# Redesigning a three-sided grip on ribosomal protein uL18: a residue-by-residue account

The target was the large ribosomal subunit protein uL18, a protein best known for binding 5S ribosomal RNA. The binder was a minibinder, a small helical protein of 72 residues.

Target sequence (uL18): MKVDRKTATHRRHQRIRRKIAGTPEQPRLAVYRSNRHIYAQVIDDVHQRTLVAASTLEAPLRSGEEGTATCEAATAVGRLVAERAKEKGITAVVFDRGGKLYHGRVKAVADAAREAGLDF

Starting binder sequence: QSFDDIFDDFMEELHKRFPPEEESPASMGMITRFYMSLSEEQRELFLEDLAGVKGLSKEVILERMRNYLKSQ

The predicted pose of the binder on its target:
Amino acid sequence: MKVDRKTATHRRHQRIRRKIAGTPEQPRLAVYRSNRHIYAQVIDDVHQRTLVAASTLEAPLRSGEEGTATCEAATAVGRLVAERAKEKGITAVVFDRGGKLYHGRVKAVADAAREAGLDF
Amino acid sequence: QSFDDIFDDFMEELHKRFPPEEESPASMGMITRFYMSLSEEQRELFLEDLAGVKGLSKEVILERMRNYLKSQ
Repeated sequence: MKVDRKTATHRRHQRIRRKIAGTPEQPRLAVYRSNRHIYAQVIDDVHQRTLVAASTLEAPLRSGEEGTATCEAATAVGRLVAERAKEKGITAVVFDRGGKLYHGRVKAVADAAREAGLDF
Repeated sequence: QSFDDIFDDFMEELHKRFPPEEESPASMGMITRFYMSLSEEQRELFLEDLAGVKGLSKEVILERMRNYLKSQ
């Protein structure tokens, strides 16, 4: 009745392809960059919901700052998303850089979020 | 011109109408109509960008568009 196809190679391959996932207790902090804007979100992957978000589309971050795609703008986004997360009782997250290198604007969001009190 | 500019222009207009972070059925309507106006190649680019912005899979976004259309 049973068919056992498990191999050590198969198990290692599956582990390599594992994706970063957030839970309600430790949601996923994700960052996205477009040409003109920077977005950060804190996501519950179990329920497929965004719990908090911040971006350079918003008036507080867009006001008087024409350079919405700079590292300074990314820092402001990271600070704001972290403040909003803490207002909802979220302090522990798992960071998801996506396919992006951990440099420049993506790193600036993460550094600011840590400085503002998110644990990851 | 470039799709990066088209995407950013759309997101700026969407945010003017629906500034809260919460998604609403009305915002899904605007998203869905814009998506349907795009070429097949541009639809793939839009889904990748929107998935990135929302931190969700393309499949979840497509399901939400479908649910919106069914609720019409």

All structures were modelled, and whether an edit raised, lowered or preserved binding was likewise decided by computation, not by experiment.

The target site combined several strands with the loops beside them. Its most prominent feature was positive charge: target R36 sat in a loop with S34, N35 and H37, and target R62 lay on a nearby helix. Beside this patch were the aromatic side chains of target Y32 and Y39, a strand edge including Q41, Q48 and T50, and a loop carrying L57 and E58.

The starting binder met this surface in two places. Its helix 1 carried a row of acids, D4, D5, D8, D9 and E12, facing the S34–H37 loop, with M11 and H15 reaching target L57. The end of helix 3 and the following loop, from D49 to L56, lay along the target strands, and helix 4 added V60 and R64 near target Q48. Each variant below was built on the working design, meaning the best design so far, and its edits were carried forward only if it replaced that design.

## 1. Variant E40P + L45Q

This variant changed two helix 3 residues, E40P and L45Q. It looked like a better binder than the starting design, by prediction, and became the working design. Neither position touched the target before or after, so the contacts explain little. The one recorded gain was elsewhere: binder D5 added a hydrogen bond to target N35 while keeping its salt bridge with R36. The benefit may have come from the binder's own fold or surface, but the two edits were not separated.

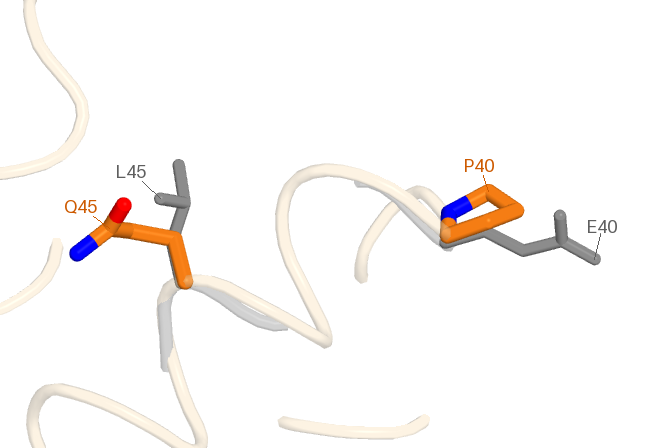
Close-up of E40P and L45Q, old side chains gray and new ones orange, with no target residue close enough to be drawn in blue. In every panel, a dashed line is a polar contact in that particular model; the text counts only contacts that most of the models share.

## 2. Variant D9T + E12N

Two acids on helix 1 were replaced, D9T and E12N. Predicted target affinity versus the working design was much lower, and the variant was set aside. Binder D9 had formed a salt bridge with target R36; E12 had done the same and also hydrogen-bonded to and packed against H37. The model found no reliable placement for the new side chains, so their contacts cannot be described. Threonine and asparagine are uncharged, and the likely cost was lost charge pairing with R36.

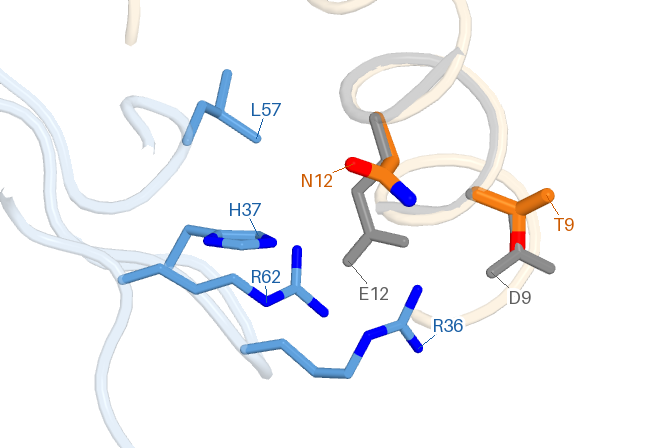
Close-up of D9T and E12N laid onto the earlier design's pose, with target R36, H37, L57 and R62.

## 3. Variant V53M + K54T

Here the edits fell at the end of helix 3, V53M and K54T. If tested, this variant should come out far behind the working design, which stayed in place. Binder V53 had packed between target Y32 and Y39 while its backbone hydrogen-bonded to Q41; M53 kept the packing but not the backbone bond. The backbone bond from residue 54 to target T50 also disappeared, leaving T54 with only glancing contact, and the whole binder shifted. A plausible reading is that the strand-edge bonds mattered more than extra side-chain bulk.

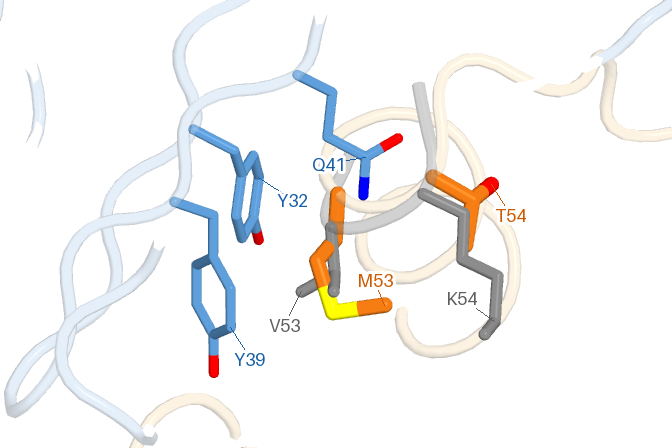
Close-up of V53M and K54T, with target Y32, Y39 and Q41.

## 4. Variant D5L + G55V

This variant paired D5L on helix 1 with G55V in the loop after helix 3. Its hold on the target was predicted to be much weaker, and the working design was kept. Binder D5 had held target N35 by a hydrogen bond and R36 by a salt bridge, while the backbone of G55 had bonded to R28. No trustworthy pose emerged for either replacement. Leucine can offer neither charge nor a side-chain hydrogen bond, which probably suited the N35–R36 corner poorly; the share owed to G55V is unknown.

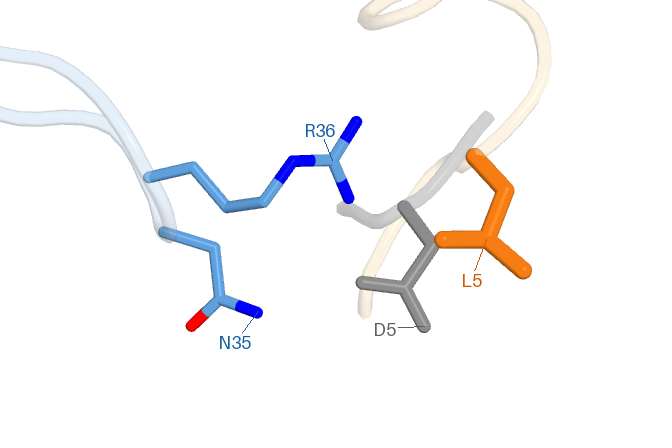
Close-up of D5L laid onto the earlier design's pose, with target N35 and R36.

## 5. Variant H15W + R64N

The edits were H15W, near the end of helix 1, and R64N on helix 4. With them, the binder may well bind the target far less avidly, according to the prediction, and they were not carried forward. Binder H15 had packed on target L57 and E58 and hydrogen-bonded to the backbone of L57. W15 spread over Y39, A53, A54, S55 and L57 instead, and binder M11 lost its packing on L57. R64 had hydrogen-bonded to the backbone of Q48, whereas N64 reached nothing. More buried surface apparently did not make up for the lost polar contacts and displaced neighbor.

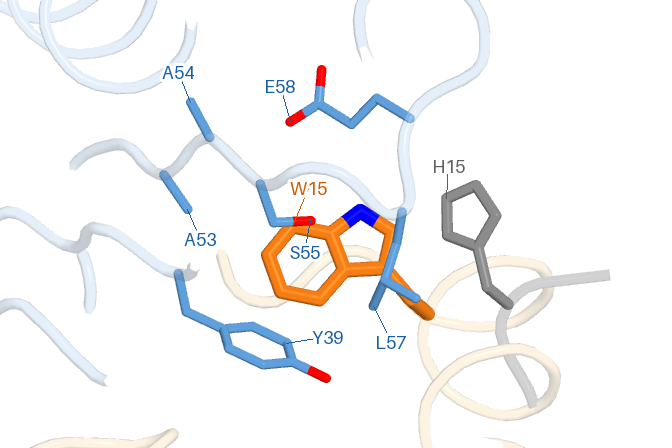
Close-up of H15W, with target Y39, A53, A54, S55, L57 and E58.

## 6. Variant D4N + E12V

Two more helix 1 acids were altered, D4N and E12V. In comparison to the working design, this binder showed a predicted loss of affinity for the target, plain rather than drastic, and was dropped. N4 still packed on target N35, as D4 had. V12 packed on R62 but gave up the salt bridge with R36 and the contacts with H37. Side-chain hydrogen bonds from binder D8 and H15 were also lost, though the backbone of D5 gained one to R36. Valine's lack of charge beside two arginines is the likeliest weakness.

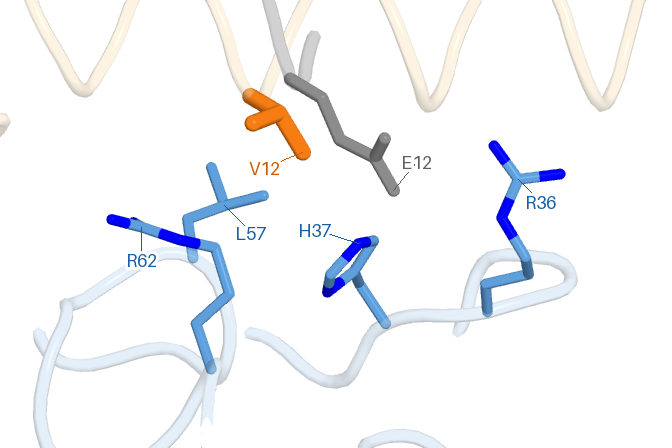
Close-up of E12V, with target R36, H37, L57 and R62.

## 7. Variant D8Q + M11W + K54Y

This variant combined D8Q and M11W on helix 1 with K54Y at the end of helix 3. It looked like a far worse binder than the working design in the prediction, so the latter was retained. Binder D8 had been a hub, bonding to target S34 and to the backbone of N35 and R36 while packing on R36. M11 had packed on L57, and the backbone of K54 had bonded to T50. None of the new residues could be placed with confidence. Glutamine is polar but neutral, so weaker attraction to R36 is one possible cause among three edits.

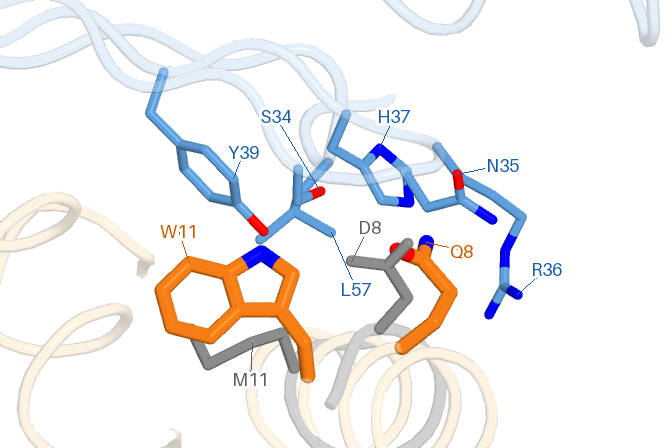
Close-up of D8Q and M11W laid onto the earlier design's pose, with target S34, N35, R36, H37, Y39 and L57.

## 8. Variant D5W + E12W

Two acids gave way to tryptophan, D5W and E12W. Predicted target affinity versus the working design was much lower, and neither edit was kept. W5 packed on target R36 and made a backbone hydrogen bond to it, but the D5 salt bridge was gone. W12 lay against L57 and R62 in place of E12's charged and polar contacts with R36 and H37. Binder D8 picked up a salt bridge with R36, and D4 a hydrogen bond to N35. Those gains evidently fell short: aromatic packing seems a poor substitute for paired charge here.

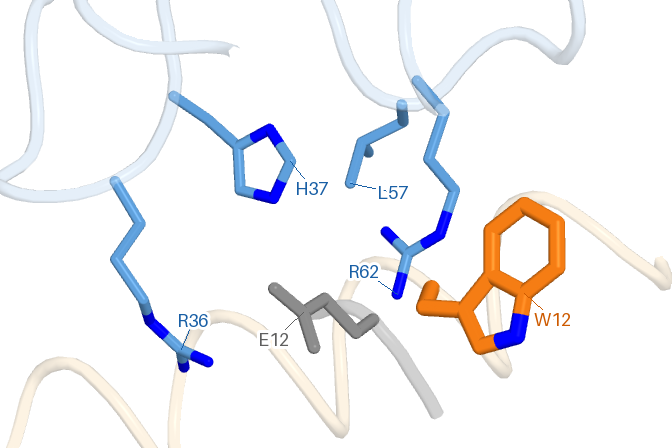
Close-up of E12W, with target R36, H37, L57 and R62.

## 9. Variant D8Q + D9E + V53L

The edits were D8Q and D9E on helix 1 and V53L on helix 3. If tested, this variant should come out far behind the working design, which was left unchanged. D9E kept the negative charge that had paired with target R36, but on a longer side chain. D8Q removed a charge, and V53L enlarged the residue between Y32 and Y39. The model gave no dependable pose, so the damage cannot be assigned to any one edit; losing the charge at position 8 is a reasonable suspect.

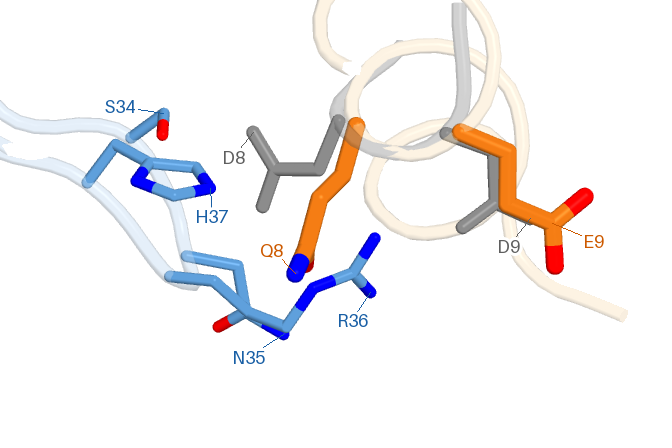
Close-up of D8Q and D9E laid onto the earlier design's pose, with target S34, N35, R36 and H37.

## 10. Variant D4E + D8M + E12K

Three helix 1 positions changed together, D4E, D8M and E12K. The binder's hold on the target was predicted to be much weaker, and the working design stood. D4E preserved charge where binder D4 had packed on target N35. D8M erased an acid that had bonded around S34–R36, and E12K put a positive charge where a negative one had paired with R36. No credible interface pose resulted. Charge repulsion from the arginines is the simplest inference, though the edits were not tested apart.

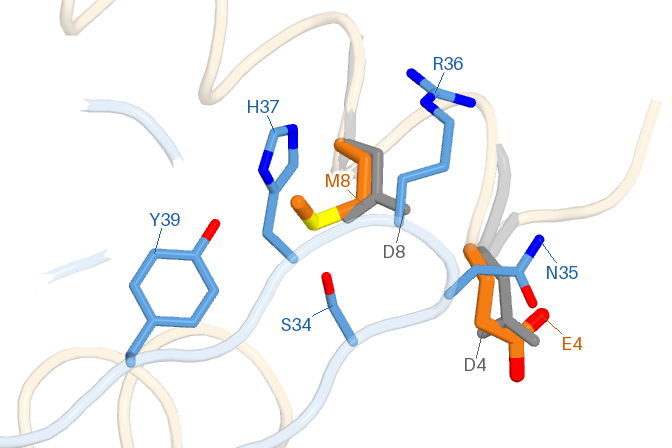
Close-up of D4E and D8M laid onto the earlier design's pose, with target S34, N35, R36, H37 and Y39.

## 11. Variant E12K + E48S

This variant joined E12K on helix 1 with E48S on helix 3. With these edits, the binder may well bind the target far less avidly, by prediction, and the working design was not replaced. K12 packed on target L57 but sat near R62, a residue of the same charge, and E12's contacts with R36 and H37 vanished. The pose moved, costing binder D5 and D8 hydrogen bonds around N35 and R36, although D8 found one to Y39. E48 had made no steady contact, and S48 only grazed Y32. Like-charge repulsion at position 12 probably contributed to the shift.

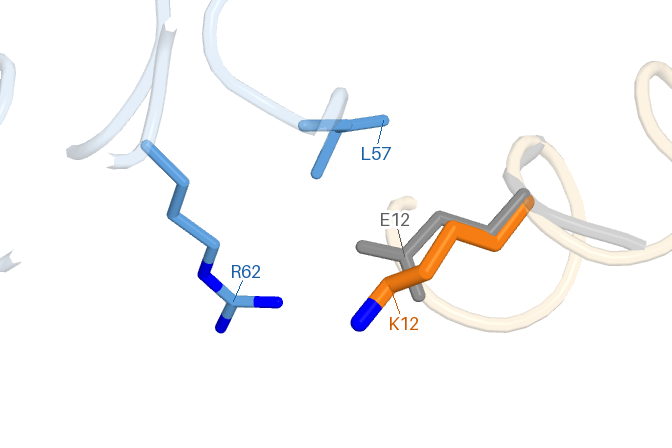
Close-up of E12K, with the old binder laid onto the new pose and target L57 and R62 drawn.

## 12. Variant E12R + V53A

The two edits were E12R on helix 1 and V53A on helix 3. In comparison to the working design, this binder showed a large predicted loss of affinity for the target and was not adopted. A53 reproduced V53's contacts: packing on target Y32 and Y39, and a backbone hydrogen bond to Q41. R12, by contrast, lost the contacts with R36 and H37 and lay close to the like-charged R62. The pose shifted again, with D5 and D8 losing bonds around N35 and R36. Reversed charge at position 12 is the more likely source of trouble.

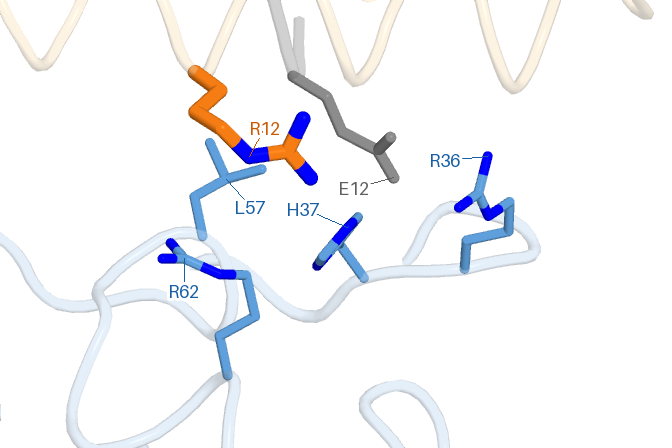
Close-up of E12R, with target R36, H37, L57 and R62.

## 13. Variant D8Y + E12Y + R64L

This variant placed tyrosine at two helix 1 positions, D8Y and E12Y, and added R64L on helix 4. It looked like a far worse binder than the working design, again by prediction, and was discarded. The edits replaced D8's bonds around target S34–R36, E12's pairing with R36 and H37, and R64's hydrogen bond to the backbone of Q48. The new side chains had no reliable placement. Tyrosine can hydrogen-bond but is normally neutral, so it probably could not replace the acids beside R36.

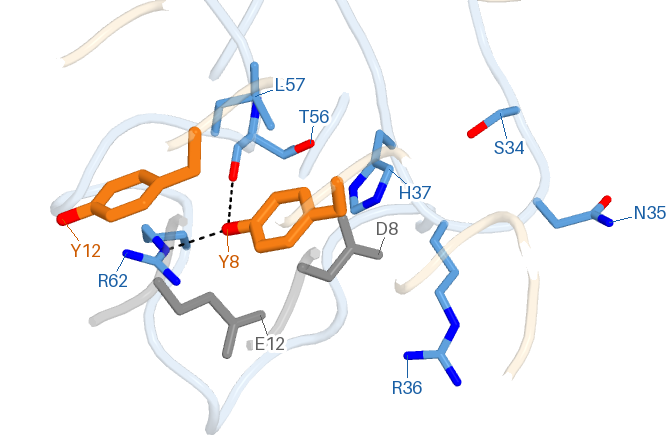
Close-up of D8Y and E12Y, with target S34, N35, R36, H37, T56, L57 and R62.

## 14. Variant D8N + V53Q + G55Q

Here D8N on helix 1 was combined with V53Q on helix 3 and G55Q in the next loop. Predicted target affinity versus the working design was much lower, and the edits went no further. D8N was a close match in size but lacked the charge facing target R36. V53Q put a polar side chain between Y32 and Y39, and G55Q added bulk where the glycine backbone had bonded to R28. Without a confident pose, the contributions remain tangled; loss of charge at D8 fits the other replacements tried there.

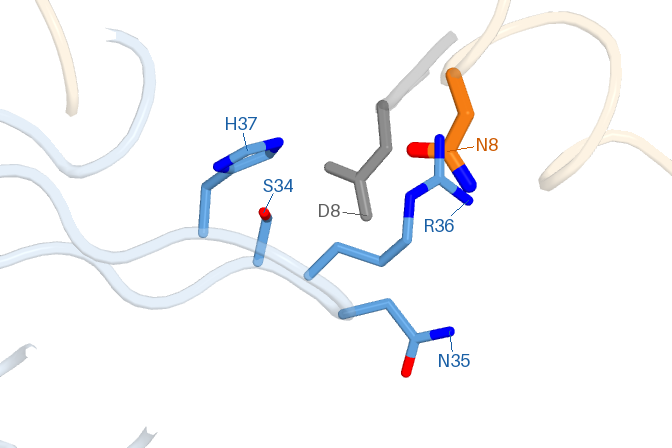
Close-up of D8N laid onto the earlier design's pose, with target S34, N35, R36 and H37.

## 15. Variant S27P + P40E + K54Y

The edits were S27P on helix 2, P40E on helix 3, which restored the starting residue, and K54Y further along helix 3. If tested, this variant should come out behind the working design, by a plain rather than a large margin, and P40 was retained. Positions 27 and 40 touched no target residue in either form. Y54 kept the backbone hydrogen bond to target T50 that K54 had made. The interface therefore offers no explanation, and the cause may lie within the binder itself.

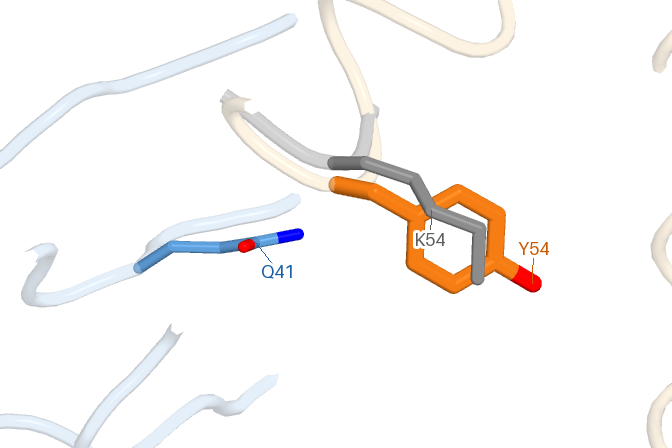
Close-up of K54Y, with target Q41.

## 16. Variant E12D + R64S

This variant shortened an acid on helix 1, E12D, and removed a positive charge on helix 4, R64S. Its hold on the target was predicted to be much weaker, so the working design remained. D12 formed a salt bridge with target R62 and packed on L57, but no longer engaged R36 or H37. S64 lost the hydrogen bond to the backbone of Q48. The binder shifted, and D5 and D8 gave up bonds around N35 and R36. Charge alone may not suffice at position 12; glutamate's extra length probably helped it reach its partners.

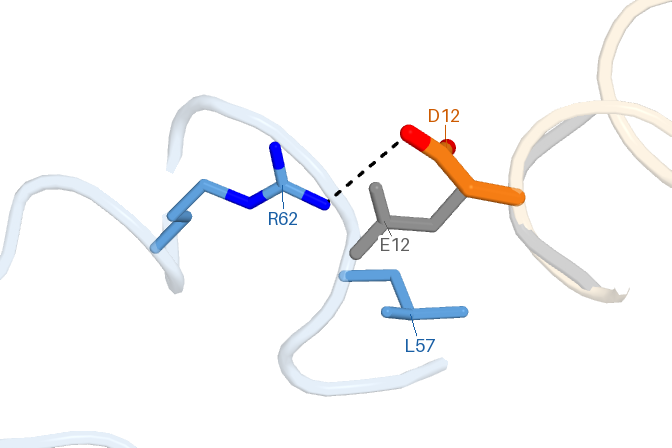
Close-up of E12D, with the old binder laid onto the new pose and target L57 and R62 drawn.

## 17. Variant D4E + V53A

The edits were D4E at the start of helix 1 and V53A on helix 3. With them, the binder may well bind the target more avidly, by prediction, and the variant became the new working design. E4 packed on both target S34 and N35, where D4 had reached only N35. A53 kept V53's packing on Y32 and Y39 and its backbone bond to Q41, and the backbone of neighboring G55 gained a hydrogen bond to Q41. A longer acid and a smaller residue against the strand appear compatible with this site, though their shares were not separated.

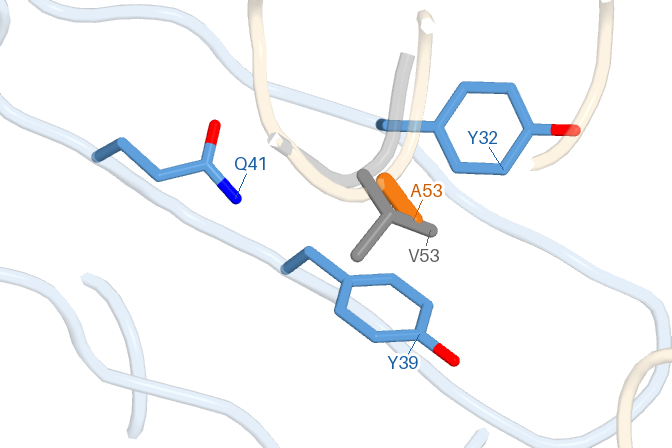
Close-up of V53A, with target Y32, Y39 and Q41.

## 18. Variant A53K + L56T

Built on the updated design, this variant carried A53K on helix 3 and L56T in the loop. In comparison to the working design, it showed a large predicted loss of affinity for the target and was rejected. K53 still packed on target Y32 and Y39 and kept its backbone bond to Q41. T56 lost the light contact L56 had made with I43. Nearby, the G55 backbone bond to Q41 and the R64 side-chain bond to the backbone of Q48 both disappeared. The long, charged lysine may have disturbed this closely fitted edge.

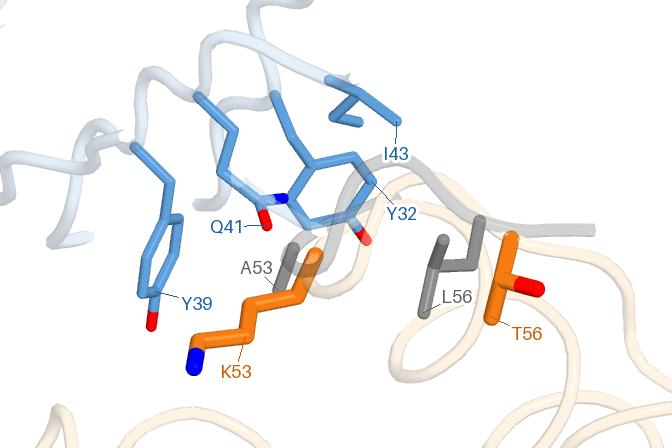
Close-up of A53K and L56T, with target Y32, Y39, Q41 and I43.

## 19. Variant P19K + P20D + D49M

Two loop residues and one helix 3 residue changed, P19K, P20D and D49M. The variant looked like a better binder than the working design, in the prediction, and replaced it. K19 and D20 made no steady target contact, nor had the prolines. D49 had hydrogen-bonded to target Y32, while M49 only brushed against it. The contacts therefore do not account for the gain; they suggest only that the D49–Y32 bond was dispensable in this combination.

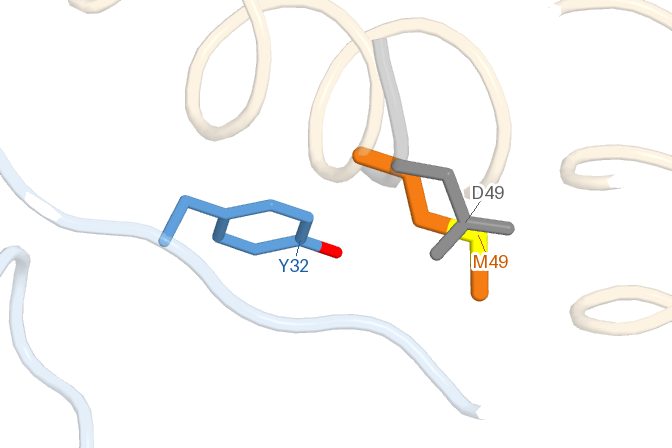
Close-up of D49M, with target Y32.

## The overall best design

The last variant was the overall best, and was predicted to bind far better than the starting design. It carried D4E, P19K, P20D, E40P, L45Q, D49M and V53A.

Final binder sequence: QSFEDIFDDFMEELHKRFKDEEESPASMGMITRFYMSLSPEQREQFLEMLAGAKGLSKEVILERMRNYLKSQ

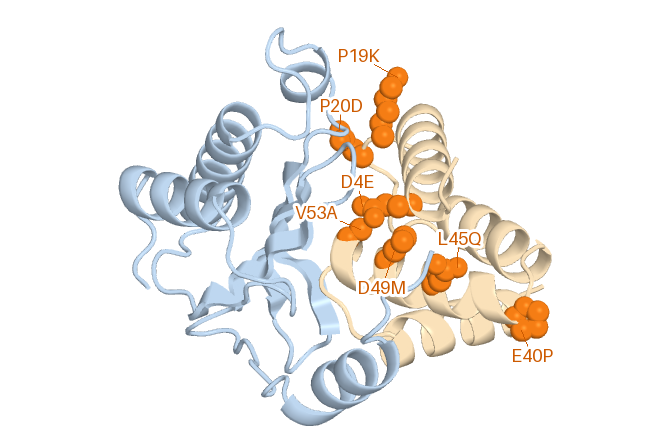
The whole final complex, with the target pale blue, the binder pale orange and the side chains that differ from the start shown as orange spheres.

## What this target wants from a binder

The predictions favor an acidic helix against the target's S34–H37 loop and R62. In the final model, binder D5, D8, D9 and E12 all engaged R36, and E12 also paired with R62 and contacted H37. Neutral replacements at these positions accompanied predicted losses throughout, as did positive charge at position 12. Even the conservative D9E and E12D appeared only in losing combinations, so keeping the original acids is the safer choice. Position 4 was more tolerant: glutamate was part of one improved design and one failed one.

Along the strands, a small nonpolar residue at position 53 is favored between target Y32 and Y39, with its backbone bonded to Q41. Alanine worked in the final model; methionine, leucine, glutamine and lysine appeared only in variants predicted to be weaker. Glycine at 55, whose backbone met R28 and Q41, is also best left alone, although its replacements were never tested singly.

At the edges, M11 and H15 suited target L57, and R64 served the backbone of Q48; every change at these positions came in a losing combination. Away from the contacts, E40P, L45Q, P19K and P20D belonged to improved designs for reasons the interface does not reveal. The main things to avoid, as far as the predictions show, are lost or reversed charge facing R36 and R62, and bulk added at the strand edge on the assumption that more contact will improve predicted affinity.